Designing a minibinder against cytochrome c

Target, cytochrome c: MRILNRRFGLLMVAAFGCVFAGGCKPLPPSKPAALWSPEEARGAQVYQAYCAKCHYPTTTRGMKGPGLQAITKVKAMPSGAPPTDERLTATILRGRGMMPATQLTDDQLQDLLAYLHSL

Starting binder: PPLQLSAEDLRRVKTFLLVYFVHKQTREAQGGPPSGAEQAEDADFQRRFDRVQRMAKRNPKVKAILDKIQRFFQQ

All structures and binding outcomes here are computed predictions, not measurements.

The first variant makes the binder substitutions R11K and R12K in helix 1, where the arginines form salt bridges with target E39 and D107, respectively. With both in place, the binder is predicted to bind better. K11 keeps its bridge and also rests against target Q110, while K12 only grazes Q110. Binder E8 replaces T15 as a hydrogen-bond partner of target Q110, and binder F73 meets target E86. Neither substitution can be credited alone. Both enter the template, the best design so far, on which each variant is built and judged.

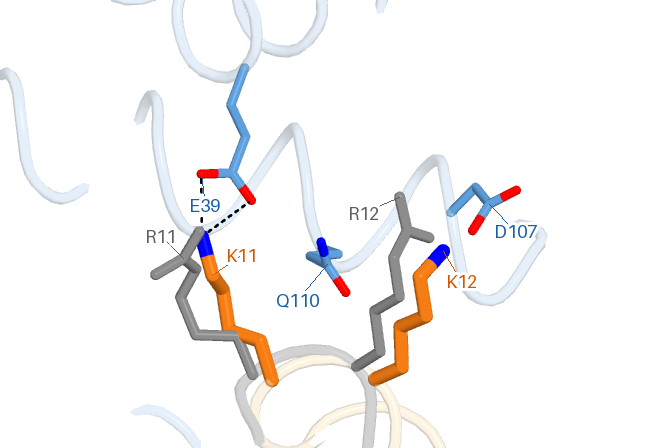
R11K and R12K near target E39, D107 and Q110, with old side chains gray, new ones orange and target residues blue. Each close-up shows one of several predicted models, with close polar atoms joined by dashes; only those that persist from model to model count as bonds in the text.

Next come T15S and L18W. Binder T15 contacts target D106, L109 and Q110, and binder L18 lies against target D85, E86 and T89. What follows is a large predicted loss of binding. S15 retains only target D106, W18 trades target D85 for A90, and binder K14 loses its salt bridge to D85. Serine may fill too little space and tryptophan too much.

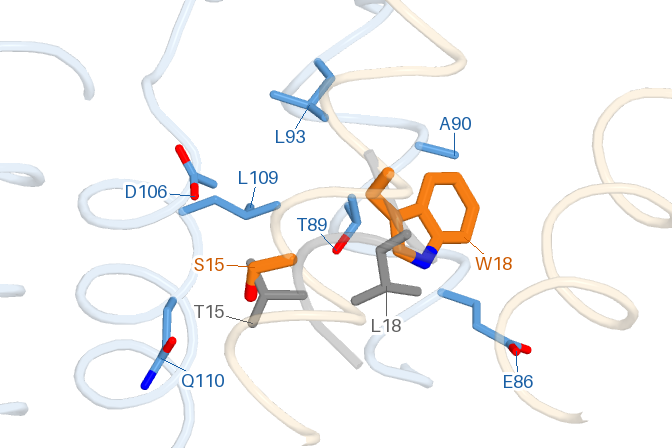
T15S and L18W among target E86, T89, A90, D106, L109 and Q110.

L18V alone shortens the side chain facing target D85, E86 and T89. The computed consequence is much weaker binding. No reliable bound arrangement emerges; perhaps valine, which branches close to the backbone, cannot reach the surface that leucine covers.

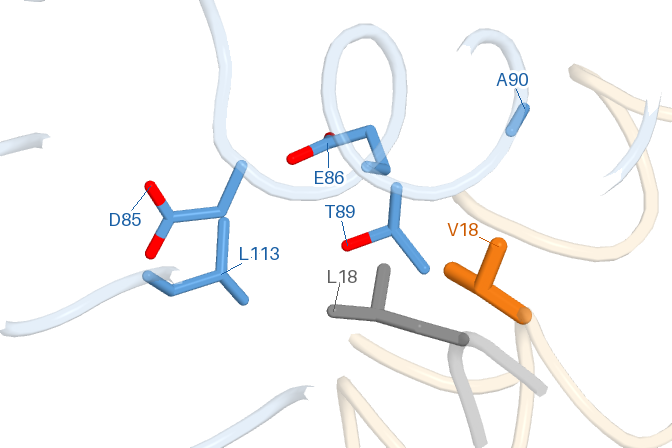
L18V beside target D85, E86 and T89.

K11R restores arginine opposite target E39 and Q110, while L18R puts a charge against target D85, E86 and T89. Predicted binding falls below the template's. R18 forms a salt bridge with target E86, but binder R11 and K14 lose theirs to target E39 and D85. The new charge pair apparently cannot repay those losses.

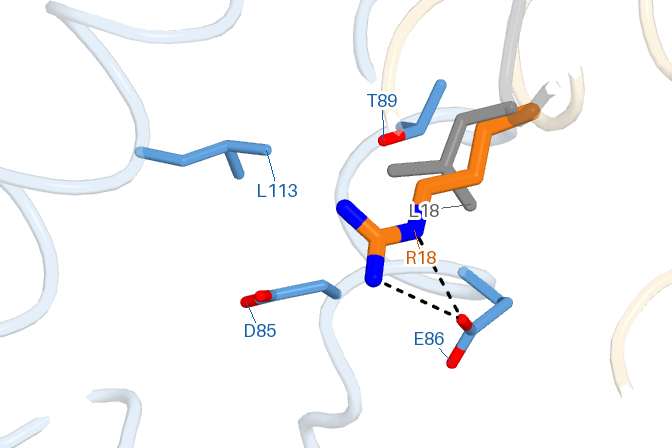
L18R beside target D85, E86 and T89.

E8L replaces a hydrogen-bond partner of target Q110, and V19Y enlarges a residue that brushes target L93, D106 and L109. With this pair, the binder is expected to bind worse. Y19 presses against all three and reaches target L104 and T105, hydrogen bonding to the L104 backbone. However, L8 cannot keep the Q110 bond, and binder T15, V22 and F73 lose contacts. A local gain may come at the expense of the wider fit.

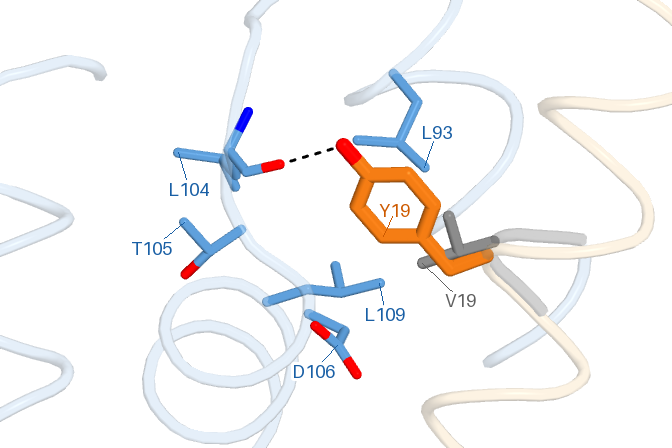
V19Y among target L93, L104, T105, D106 and L109.

The binder is next changed by L18Y, at the contact with target D85, E86 and T89. The predicted result is severe impairment. Y18 hydrogen bonds to target E86 and reaches L109, but both it and binder K14 lose target D85. As with tryptophan, the ring seems to disturb the neighboring salt bridge.

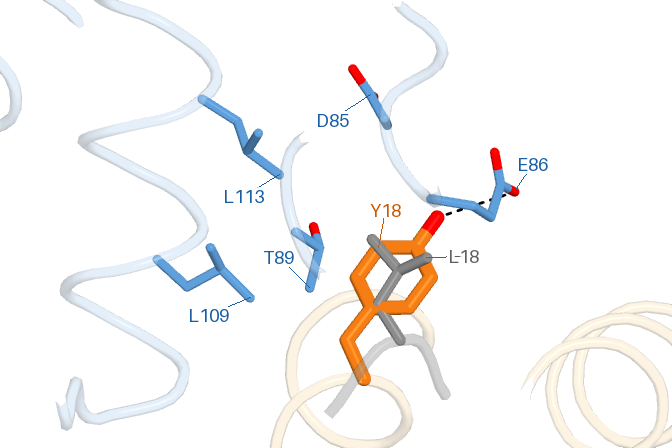
L18Y beside target D85, E86, T89 and L109.

K14R alters the salt-bridge partner of target D85, and L18D replaces the leucine touching target D85, E86 and T89. The consequence is greatly weakened binding in the prediction. The binder cannot be placed with confidence. Repulsion between D18 and the two target acids is plausible, although the substitutions are not separated.

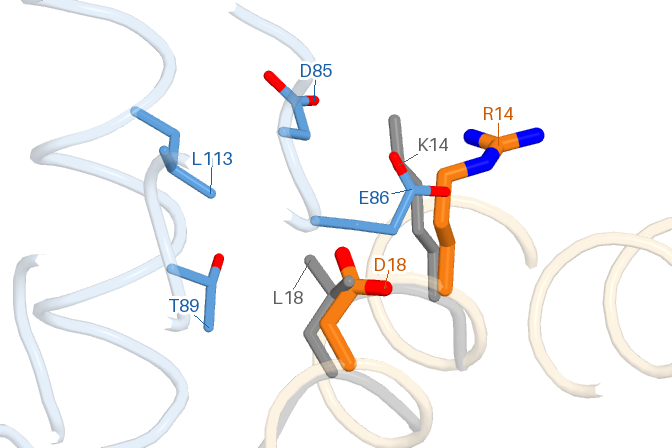
K14R and L18D near target D85, E86 and T89.

In binder helix 3, F72L replaces a ring lying against target E86 and R87. Modelled binding is weaker than the template's. L72 still touches E86 but no longer R87, suggesting that the latter contact matters.

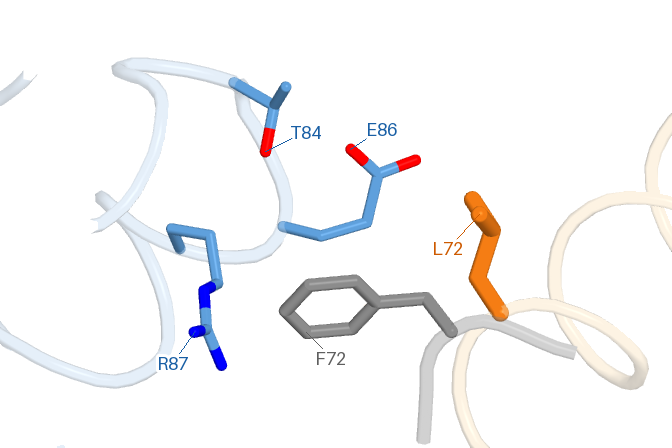
F72L beside target T84, E86 and R87.

E8D shortens the acid that hydrogen bonds to target Q110 and sits near the like-charged target E39; F16Y modifies a ring that skims target D106. With both in place, the binder is predicted to bind about equally well, and the template stays. D8 has no stable contact and Y16 remains peripheral. Binder T15 regains its hydrogen bond to target Q110, possibly compensating.

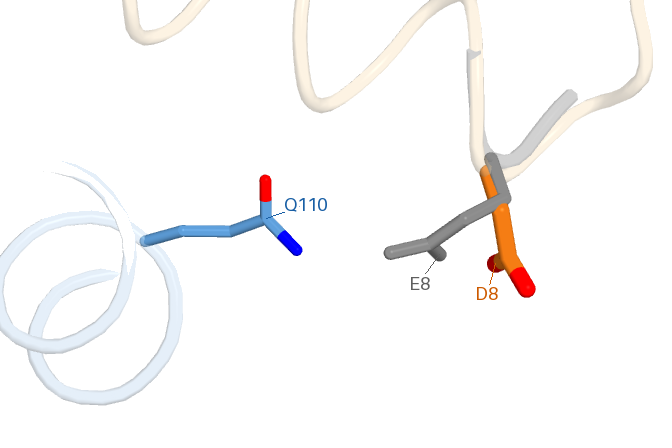
E8D near target Q110.

V19I enlarges the valine lightly touching target L93, D106 and L109, and F72Y adds a hydroxyl to the ring against target E86 and R87. What follows is enhanced predicted binding. I19 settles against D106 and L109, while Y72 keeps the same partners. Isoleucine may fill a small gap, though its effect is not isolated. Both substitutions join the template.

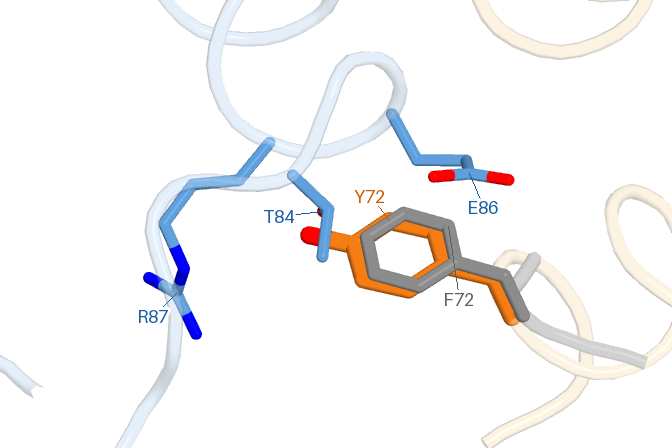
F72Y beside target T84, E86 and R87.

L18R is now tried alone, replacing the leucine against target D85, E86 and T89. The computed consequence is far weaker binding. This time no dependable complex is found. Despite the nearby acids, the spot seems to favor nonpolar packing over a complementary charge.

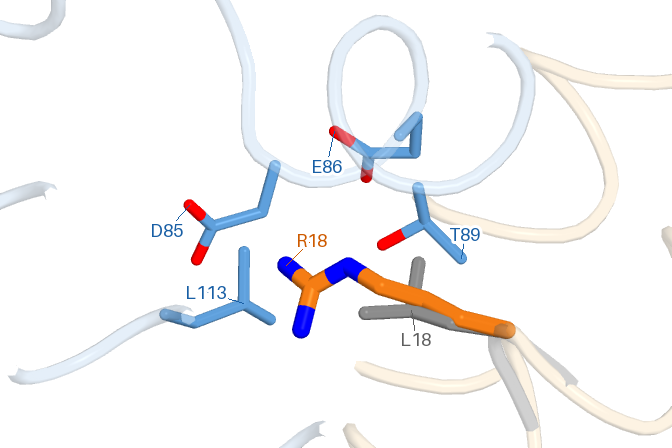
L18R, overlaid on the template's pose, with target D85, E86 and T89.

K14G removes the side chain bridging to target D85, and F73N replaces a ring touching target E86. Relative to the template, predicted binding weakens. Neither new residue holds a steady contact, and binder I69 also loses E86, although binder I19 gains target L93. The lost contacts are a likely cause, and glycine may also loosen the helix.

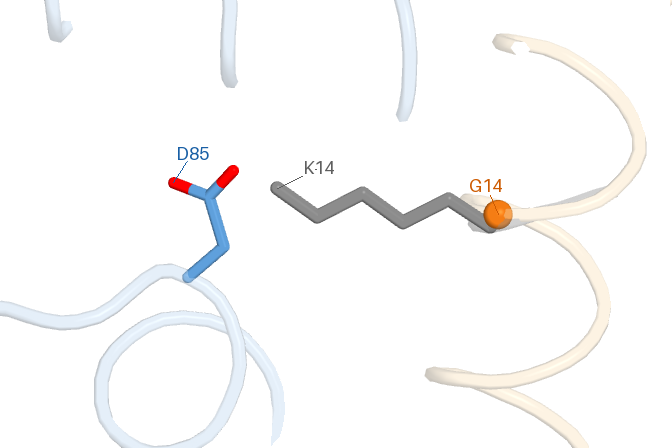
K14G near target D85.

R48I replaces the helix 2 arginine that forms a salt bridge with target D106, and I69V trims a helix 3 residue resting on target E86. So changed, the binder is expected to bind much worse. I48 makes no lasting contact and V69 scarcely reaches E86. The missing bridge is a reasonable suspect, but either substitution could contribute.

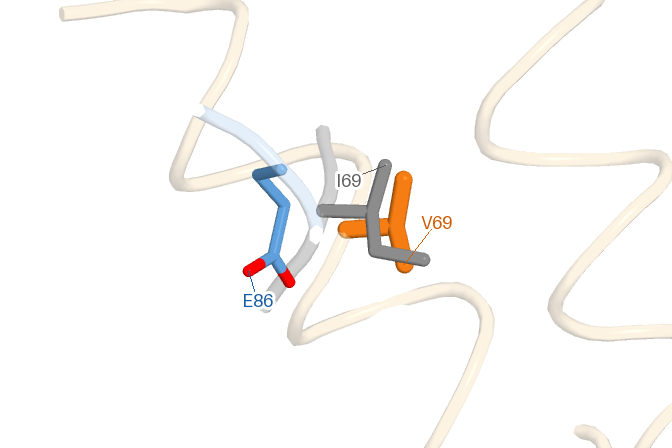
I69V near target E86.

L18F places a ring against target D85, E86 and T89, while Q25F replaces the hydrogen-bond partner of target R94. A large impairment of predicted binding follows. With no trustworthy bound structure, contacts cannot explain it, though the other rings at binder position 18 also fare poorly.

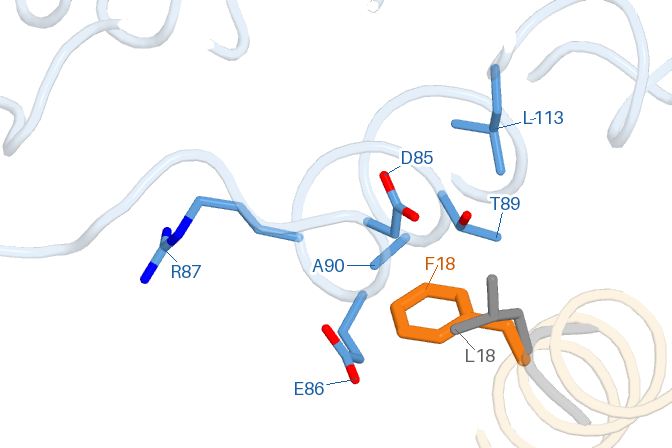
L18F, overlaid on the template's pose, with target D85, E86, T89 and A90.

T15L enlarges the residue nestled against target D106, L109 and Q110, and Q25Y replaces the glutamine bonded to target R94. The modelled consequence is sharply weakened binding. The binder's placement is uncertain, so crowding at position 15 and a lost hydrogen bond at 25 are only possibilities.

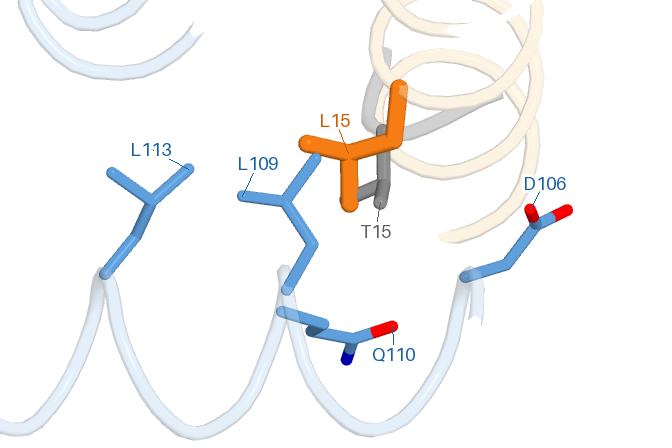
T15L among target D106, L109, Q110 and L113.

E8K reverses the charge near target E39 and Q110, and L18R again changes the contact with target D85, E86 and T89. Predicted binding falls far below the template's. No convincing complex forms. Any attraction between binder K8 and target E39 appears unable to rescue R18.

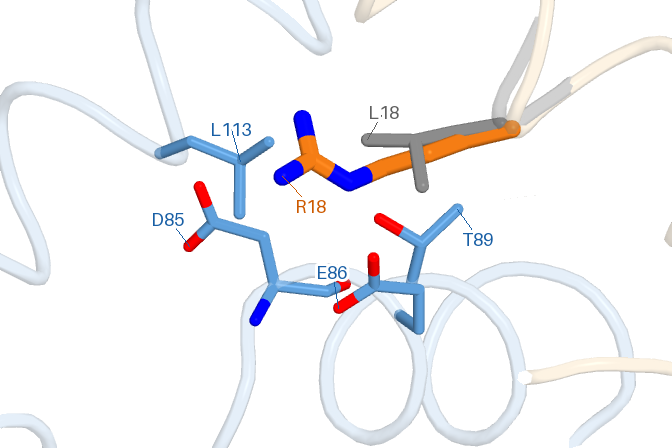
L18R, superimposed on the template's pose, with target D85, E86, T89 and L113.

Y72S exchanges the ring against target E86 and R87 for a small polar side chain. With serine in place, the binder is predicted to bind better, and the substitution is kept. S72 touches E86 and makes a backbone hydrogen bond with R87. Binder T15 hydrogen bonds to target Q110 and binder I19 gains target L93, while binder I69 loses E86. A ring is evidently unnecessary; engaging R87, which leucine fails to do, may be what counts.

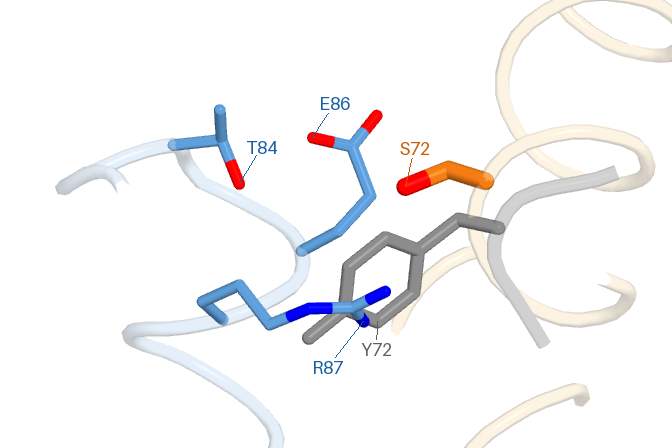
Y72S beside target T84, E86 and R87.

The best design carries R11K, R12K, V19I and F72S relative to the start. It is predicted to bind far better than the starting binder, with a confidently modelled interface.

Final binder: PPLQLSAEDLKKVKTFLLIYFVHKQTREAQGGPPSGAEQAEDADFQRRFDRVQRMAKRNPKVKAILDKIQRSFQQ

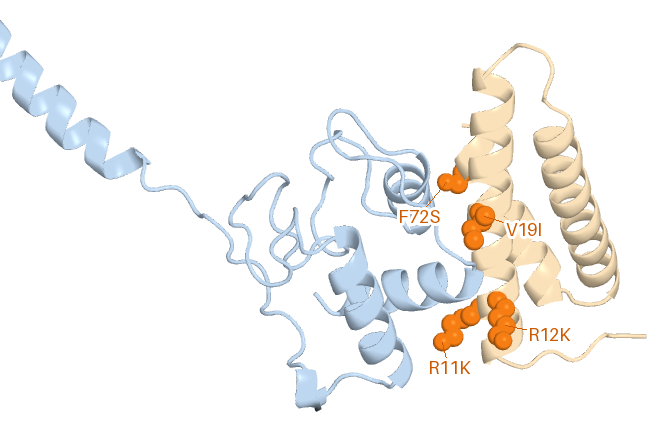
The final complex, with the target pale blue, the binder pale orange and side chains that differ from the start as orange spheres.

The predictions favor an interface carried by binder helix 1, with modestly sized side chains at its center. Binder L18 covers target D85, E86 and T89; binder T15 and I19 together cover target L93, D106, L109 and Q110; and binder V22 meets target T89, A90, L93 and R94. Leucine at 18 is the clearest preference, since every variant with a smaller, aromatic or charged residue there fares worse.

Around this center, the favored design pairs binder K11, K14 and R48 with target E39, D85 and D106, respectively. It also hydrogen bonds binder E8 and T15 to target Q110, and binder Q25 to target R94. Support for these positions comes from paired substitutions, so their individual weights are uncertain. In helix 3, the predictions favor a small S72 that still engages target R87, alongside F73 against target E86. They argue against stripping out these salt bridges, and against adding bulk that gains local contacts while displacing existing ones.